Side-chain swaps in a nanobody against a rosid dehydrogenase domain

The starting design is a nanobody modelled against a lactate/malate dehydrogenase N-terminal domain-containing protein from rosids. All structures and binding effects described here come from computer prediction, not laboratory tests.

Target sequence: MCSQEEETKSWKKLINIAVSGAAGMISNHLLFKLAAGEVFGPDQPIALKLLGSERSFQALEGVAMELEDSLFPLLREVSIGIDPYDVFQDVEWALLIGAKP

Starting nanobody: DVQLVESGGGLVQAGGSLGLSCAASGTNYEVRLAGWYRQAPGKQREMVATSNSDGTTKYADSAKGRFTISRDNAKNTVYLQMNSLKPEDTAVYYCNYLLRINSILARRYWGQGTQVTVSS

The predicted pose of the binder on its target:
């Protein structure tokens, strides 16, 4: 008799994750791994805070729409910003791709 | 292990001043952000001031003109100078650091908090 534990399992508290350089090709693959639960676990809801530039903003909107359209159960929110203070303000983790030291 | 230790809290009369400090130990990680948050009873924790690695700063509207964040990189310490204190500034103040722990990843660490009480 298989257990129905997945149906009764509670989600962990939402964590906010910032991703710099989010418009890059390497970042795109990482974003989908994050949304799928491959990085922080299959029961860890996440909100993605994507840091870009004015130049990359439309490309990021496209990525965000693709992420949202994929309907990942763990991905609770996707937002885009160009101000690092706004993007990093409330995150517990940051992926610093293409960011200067 | 990374440890953040706040100090400088206490009881002060309205209009007075306090200086908070937060020393980070157990780490050689690059500090991406250092900041102060506060939480009053029954309220959500809110940002007060943050300092970026490039030296720029950001303040909550309630803190602008009264509070100053600064850093001493040699001591791995961040400070919050609080002037013109008001009873509504009463809260537990938490420092935090966003530390780059490897080439890609940064993690936020929090202190235990220090109580600031402003009497009228």
């Amino acid at each position: 008799m298989c257990s129905q534990e997945e149906e009764t399992k509670s989600w962990k508290k939402l964590i906010n994750i910032a991703v710099s350089g989010a418009a890059g090709m390497i970042s795109n693959h990482l974003l989908f791994k994050l949304a799928a639960g491959e990085v922080f676990g299959p029961d860890q809801p996440i909100a993605l805070k994507l840091l870009g530039s004015e130049r990359s903003f439309q490309a990021l909107e496209g990525v965000a729409m693709e992420l949202e359209d994929s309907l990942f159960p763990l991905l609770r929110e996707v937002s885009i910003g160009i101000d690092p203070y706004d993007v990093f303000q409330d995150v517990e983790w940051a992926l610093l791709i293409g960011a200067k030291p | 292990d990374v440890q953040l230790v706040e100090s400088g809290g206490g009881l002060v009369q309205a209009g007075g001043s306090l200086g908070l400090s937060c020393a980070a130990s157990g780490t050689n990680y690059e500090v991406r952000l250092a900041g102060w948050y506060r939480q009053a009873p029954g309220k959500q924790r809110e940002m007060v001031a943050t300092s970026n690695s490039d030296g720029t700063t950001k303040y909550a509207d309630s803190a602008k003109g009264r509070f100053t964040i600064s850093r001493d990189n040699a001591k791995n310490t961040v400070y919050l100078q609080m002037n013109s204190l008001k009873p509504e500034d009463t809260a537990v103040y938490y420092c935090n650091y966003l530390l780059r722990i490897n080439s890609i990843l940064a993690r936020r660490y929090w202190g235990q908090g220090t109580q600031v009480t402003v009497s009228s």

Numbering runs sequentially along each chain, not by an antibody scheme. The binder's CDR3 lies along a target strand, with Ile104, Ala106 and Arg108 pairing backbone to backbone with target Leu96, Ala94 and Glu92, respectively. Binder Leu105 and Arg107 rest against target Trp93. CDR2 gathers around the target's helical Tyr85, while framework Tyr37 hydrogen-bonds to the backbone of target Gln89. Each mutant of the binder is compared with its parent, the best design so far.

Would T57Y/R107G/R108W tighten or loosen the predicted grip on the target?

Result: Loosen it, greatly. In the parent, Thr57 bonds to target Tyr85, Arg107 lies against target Trp93, and Arg108 bonds to the target backbone at Phe88, Gln89, Val91 and Glu92. The mutant cannot be placed reliably, and no single swap can be blamed.

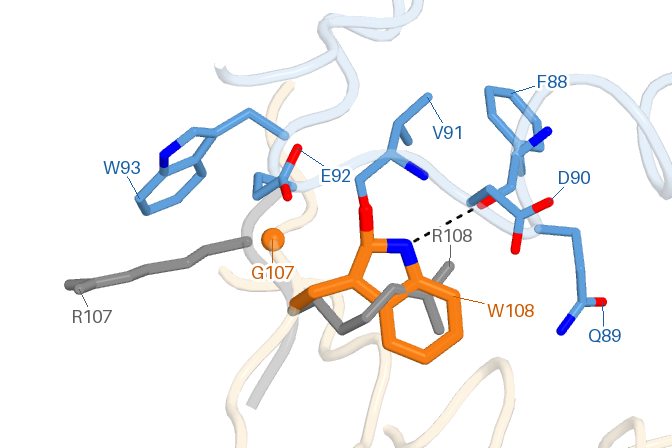
R108W and R107G beside target Phe88 through Trp93, with old side chains gray, new ones orange and target residues blue. These views use one predicted model apiece and draw its polar contacts as dashes; a bond that most other predictions lack is treated as absent in the text.

Is T56S a neutral change as far as modelled binding goes?

Result: No, it's beneficial. Serine keeps this CDR2 position's hydrogen bonding to target Tyr85 but gives up threonine's packing, suggesting that the methyl group is dispensable. Elsewhere, binder Lys58 gains a salt bridge to target Asp83 and binder Tyr37 settles against target Gln89, while binder Ala106 leaves target Leu96. T56S is carried forward.

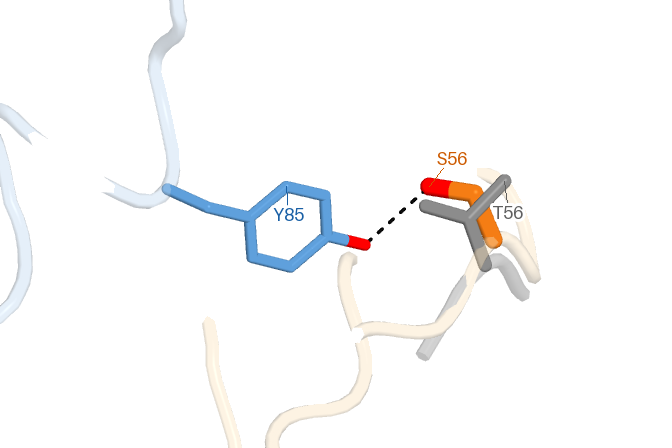
T56S beside target Tyr85.

Is S56D/R107T/R108K expected to undermine what the parent already does well?

Result: Yes, severely. The replaced residues hold target Tyr85, Trp93 and the backbone around Val91, and no dependable bound arrangement emerges without them. With CDR2 and CDR3 altered together, the cause is unresolved.

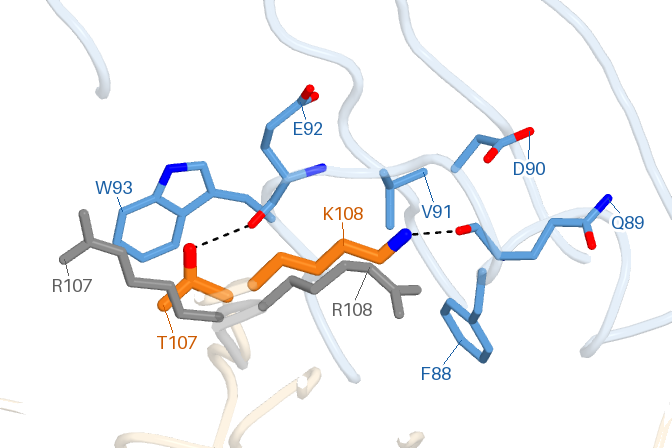
R108K and R107T beside target Phe88 through Trp93.

Would the nanobody be predicted to bind better or worse after A106Y?

Result: Much worse, apparently. Binder Ala106 pairs its backbone with target Ala94, whereas the tyrosine mutant has no convincing fit. There is probably too little room for an aromatic ring where the chains run so close.

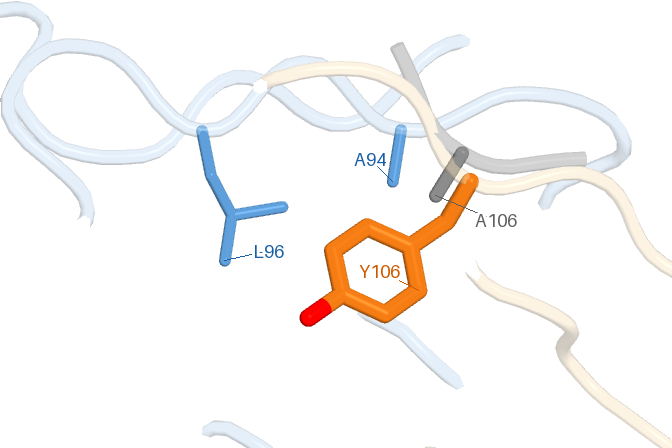
A106Y near target Ala94 and Leu96.

Would S56W/L98V/A106V tighten or loosen the computed hold?

Result: Loosen it, by a lot. The parent's Ser56 bonds to target Tyr85, its Leu98 grazes target Ala94, and its Ala106 pairs with that same alanine. The mutant's placement is uncertain. Added bulk at binder position 56 or 106 could be responsible, but neither is isolated.

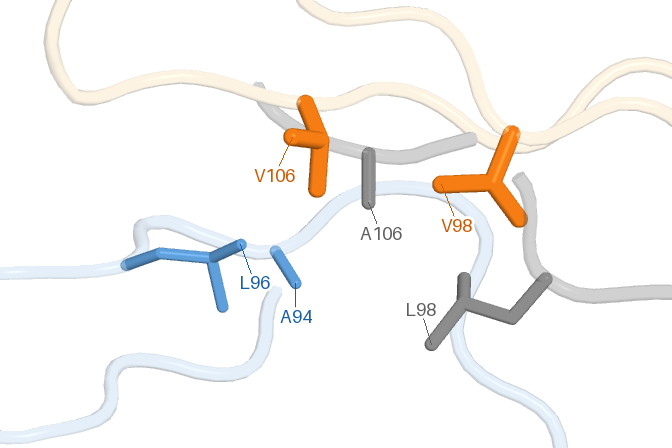
A106V and L98V near target Ala94 and Leu96.

Is T57R neutral for predicted binding?

Result: Yes, roughly neutral. Binder Thr57 hydrogen-bonds through its backbone to target Tyr85, whereas arginine only brushes that residue. That bond seems to contribute little. The parent keeps threonine.

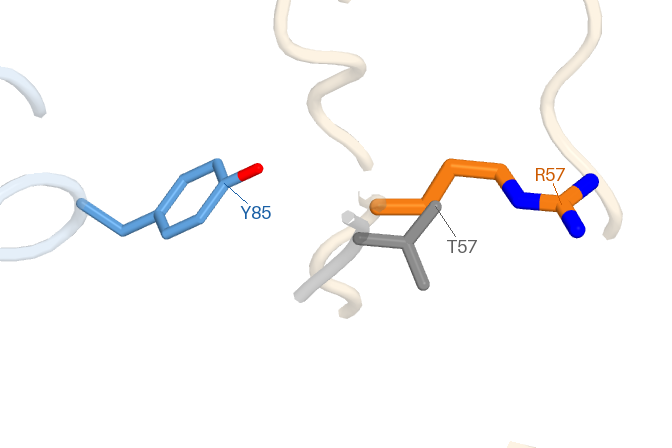
T57R beside target Tyr85.

Does L98Y undermine the parent's modelled binding?

Result: Yes, badly. Binder Leu98 in CDR3 makes only glancing contact with target Ala94, yet tyrosine leaves no trustworthy complex. Losing so light a contact hardly explains this; the larger, more polar ring may crowd the interface.

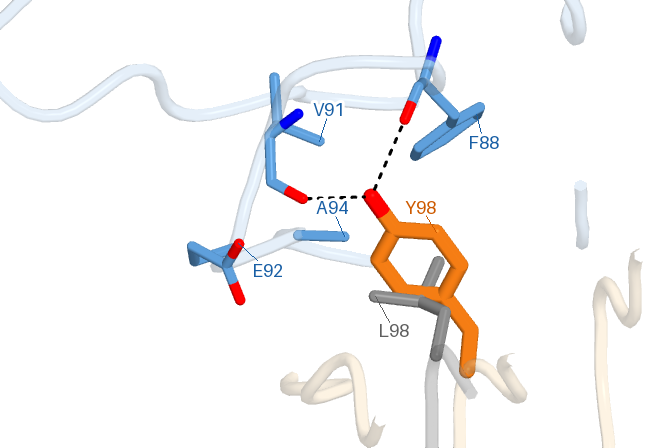
L98Y near target Phe88, Val91, Glu92 and Ala94.

Should computed binding be better or worse after N52L/L105V/R108L?

Result: Worse. Binder Leu52 still meets target Tyr85, and binder Val105 still meets target Trp93 and Leu95. Binder Leu108 keeps the backbone pairing with target Glu92 and packs along that loop, but cannot supply arginine's hydrogen bonds to target Phe88 and Val91. Binder Tyr37 also loses its bond to target Gln89. These polar losses may outweigh new packing by binder Leu98, though the smaller valine could contribute too.

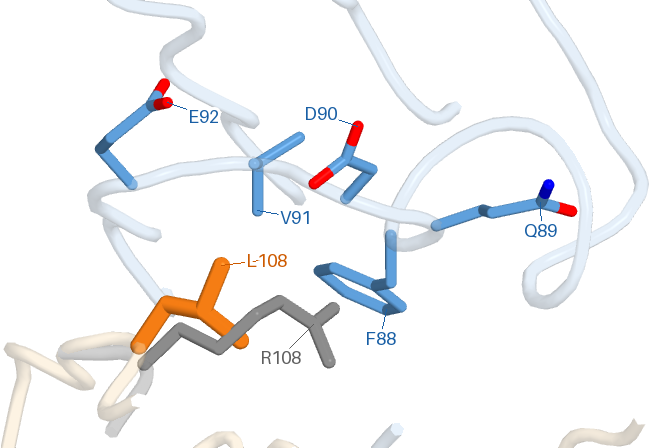
R108L beside target Phe88 through Glu92.

Would R108E tighten or loosen the expected grip?

Result: Loosen it, sharply. Binder Arg108 hydrogen-bonds to the backbone of target Phe88 and Val91, and with glutamate no reliable binding position is found. A carboxylate cannot donate to backbone carbonyls and is probably repelled by target Asp90 and Glu92.

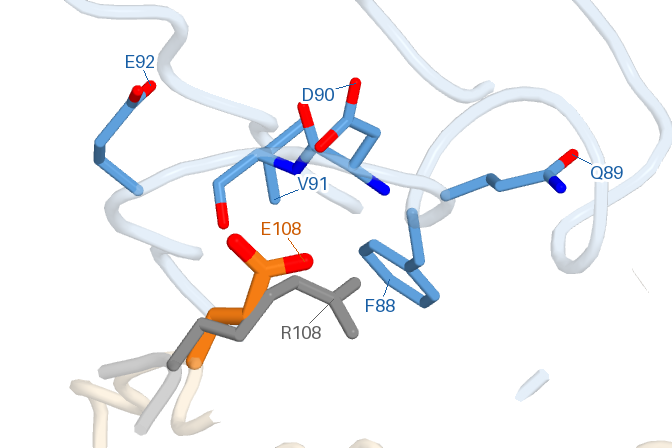
R108E beside target Phe88 through Glu92.

Is T50L/S56W/R107F predicted to be a neutral change?

Result: No, it's highly detrimental. Binder Phe107 keeps contact with target Trp93 and adds target Glu92, but CDR2's hold on target Tyr85 erodes. On the binder, Leu50 no longer packs against it, Trp56 trades hydrogen bonding for packing, and Thr57 loses its backbone bond. Disturbing this cluster is a plausible cause.

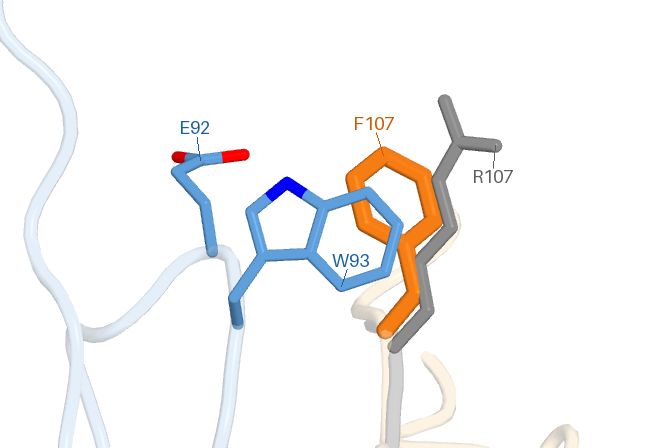
R107F beside target Glu92 and Trp93.

Does L105I undermine the parent's predicted hold on the target?

Result: Yes, it undermines it. Binder Leu105 spans target Trp93 and Leu95, while isoleucine reaches only the tryptophan. The side chains are equal in size, so branching nearer the backbone probably costs useful reach.

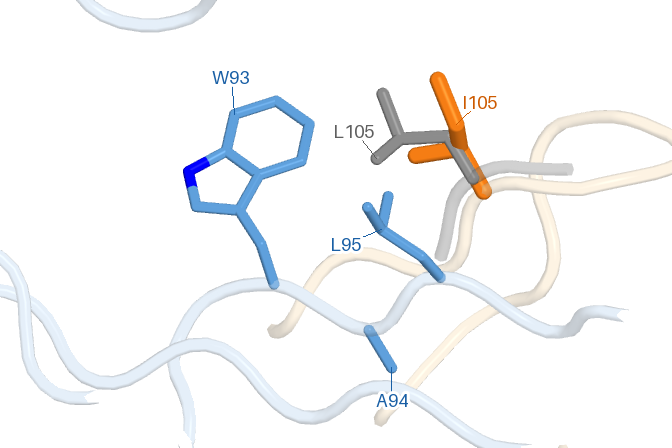
L105I near target Trp93, Ala94 and Leu95.

Would modelled binding be better or worse after N52L?

Result: Better. Binder Asn52 leans on target Tyr85; leucine does so too and extends to target Pro84. A nonpolar side chain seems to suit these neighbouring rings. Binder Ala106 also regains contact with target Leu96. N52L joins T56S in the parent, and the setback with N52L/L105V/R108L likely came from its companions.

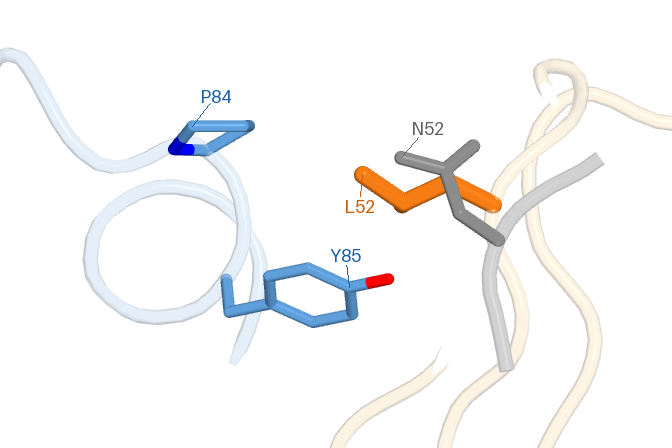
N52L beside target Pro84 and Tyr85.

Would R108N tighten or loosen the predicted grip?

Result: Loosen it, substantially. Asparagine preserves arginine's hydrogen bonding to the backbone of target Phe88 and Val91, but loses the packing and backbone pairing with target Glu92. Staying seated against that glutamate appears important.

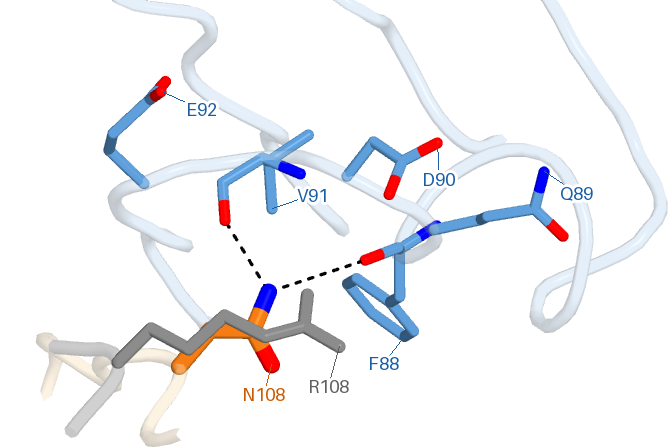
R108N beside target Phe88 through Glu92.

Is R32K/L52M/I104Y neutral as far as computed binding goes?

Result: Yes, about neutral. Binder Lys32 meets target Leu96 as arginine does, and binder Met52 adds contact with target Phe88. Binder Tyr104 retains backbone pairing with target Leu96 but loses isoleucine's packing against target Leu30 and Leu95. Gain and loss may cancel, and the parent stays.

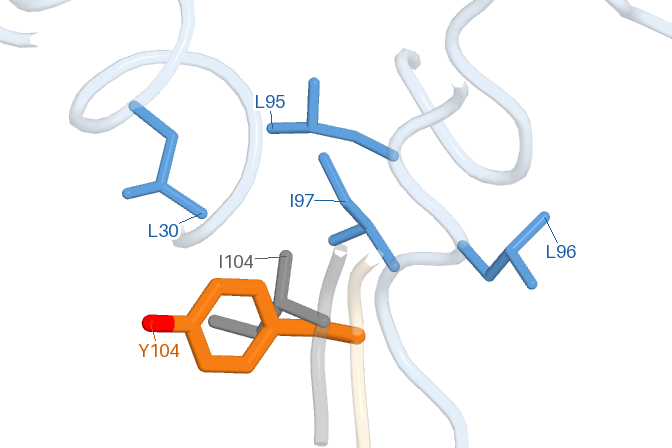
I104Y near target Leu30, Leu95, Leu96 and Ile97.

Is I104Y/A106L/R107V expected to undermine the parent's binding?

Result: Yes, heavily. Binder Tyr104 again sheds its packing, while binder Val107 stays on target Trp93. Binder Leu106 adds packing against target Phe88 and Ala94, but binder Arg32, Leu52 and Ser56 lose contacts with target Leu96, Pro84 and Tyr85, respectively. The larger residue at 106 may shift the whole nanobody, a reading consistent with A106Y but not isolated here.

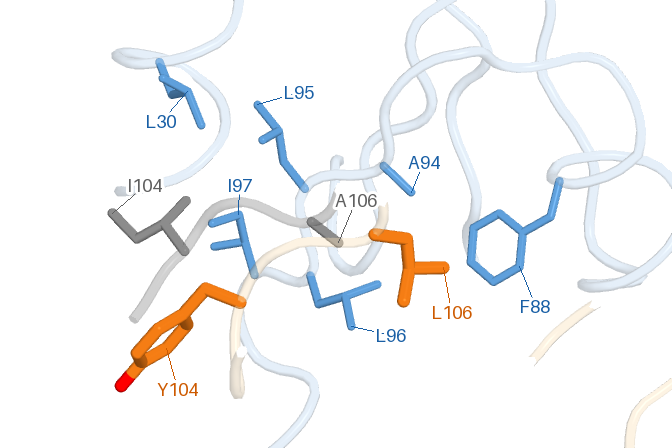
A106L and I104Y near target Leu30, Phe88 and Ala94 through Ile97.

Would the nanobody be expected to bind better or worse after S103A/L105W/R108S?

Result: Better. Binder Trp105 keeps leucine's contacts with target Trp93 and Leu95 and adds target Leu34, Phe40 and Ala94, a hydrophobic patch that plausibly suits a broad ring. Binder Ser108 loses the bond to target Phe88 but holds target Val91 and Glu92, and binder Arg45 gains a salt bridge to target Asp90. Binder position 103 goes from marginal contact to nothing consistent. All three swaps are carried forward, their separate shares unclear.

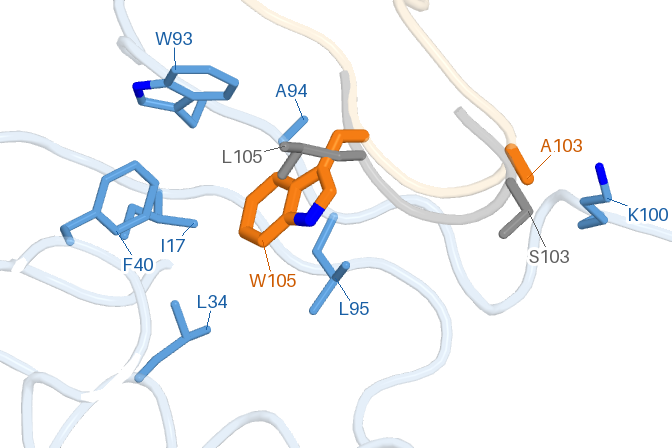
L105W and S103A with target residues including Leu34, Phe40, Trp93 and Leu95.

Would W105L tighten or loosen the modelled grip?

Result: Loosen it. Leucine retreats to target Trp93 and Leu95, and binder Ile101 and Ile104 lose packing on that strand too. This reversal isolates the tryptophan's contribution, probably its wider hydrophobic coverage. The parent keeps Trp105.

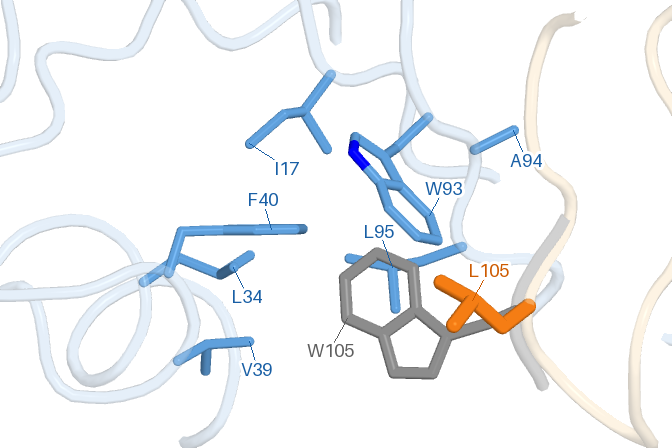
W105L near target Ile17, Leu34, Val39, Phe40 and Trp93 through Leu95.

Is E30D/K58R/S108K a neutral change for predicted binding?

Result: No, it's beneficial. Binder Lys108 keeps serine's contacts and adds a hydrogen bond to the backbone of target Gln89, plausibly helped by the acidic loop nearby. Binder Arg58 holds target Asp83 and Tyr85 but drops the salt bridge to target Asp86, while binder position 30 still makes no lasting contact. Binder Tyr37 and Thr50 gain bonds to target Gln89, as binder Arg45 releases target Asp90. The swaps are kept together, and none can take sole credit.

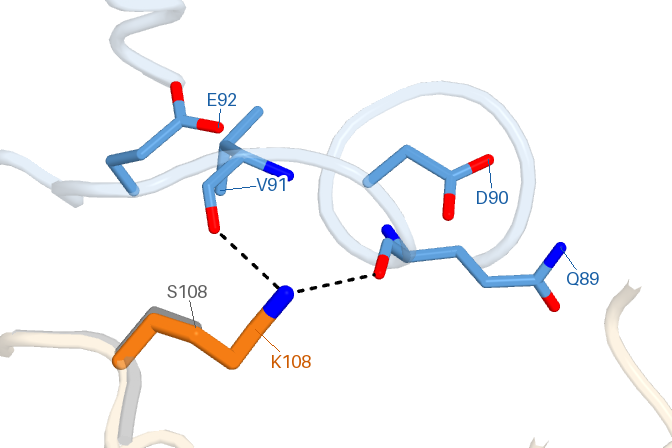
S108K beside target Gln89 through Glu92.

The best design overall carries E30D/N52L/T56S/K58R/S103A/L105W/R108K. It is predicted to bind far better than the start, with a confidently modelled interface.

Final nanobody: DVQLVESGGGLVQAGGSLGLSCAASGTNYDVRLAGWYRQAPGKQREMVATSLSDGSTRYADSAKGRFTISRDNAKNTVYLQMNSLKPEDTAVYYCNYLLRINAIWARKYWGQGTQVTVSS

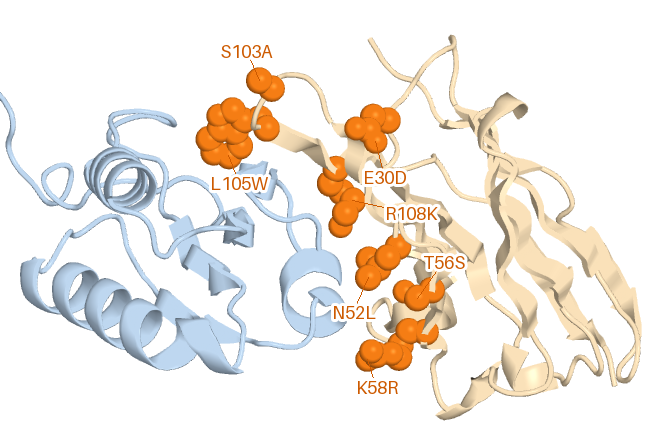
The whole final complex, with the target pale blue, the binder pale orange and side chains that differ from the start as orange spheres.

The predictions favor a binder whose CDR3 backbone, at positions 104, 106 and 108, pairs with target Leu96, Ala94 and Glu92. Binder position 105 does best with tryptophan, which in the final model covers target Ile17, Leu34, Phe40 and Trp93 through Leu95; leucine does less well, and isoleucine falls behind leucine. Binder position 106 is best left as alanine, since every mutant enlarging it fares far worse, and tyrosine should be avoided at 98.

At binder position 108, they favor a hydrogen-bond donor that reaches the target backbone while staying paired with target Glu92. Arginine, serine and lysine all appear in improved designs, although lysine also appears in a much poorer combination. Glutamate and asparagine are each very costly alone.

Around target Pro84 and Tyr85, the predictions favor a CDR2 with nonpolar leucine at 52, small hydroxyl-bearing serine at 56, and a positive side chain at 58 facing target Asp83. Tryptophan and aspartate at binder position 56 occur only in far poorer combinations, so both are best avoided, though neither is tested alone.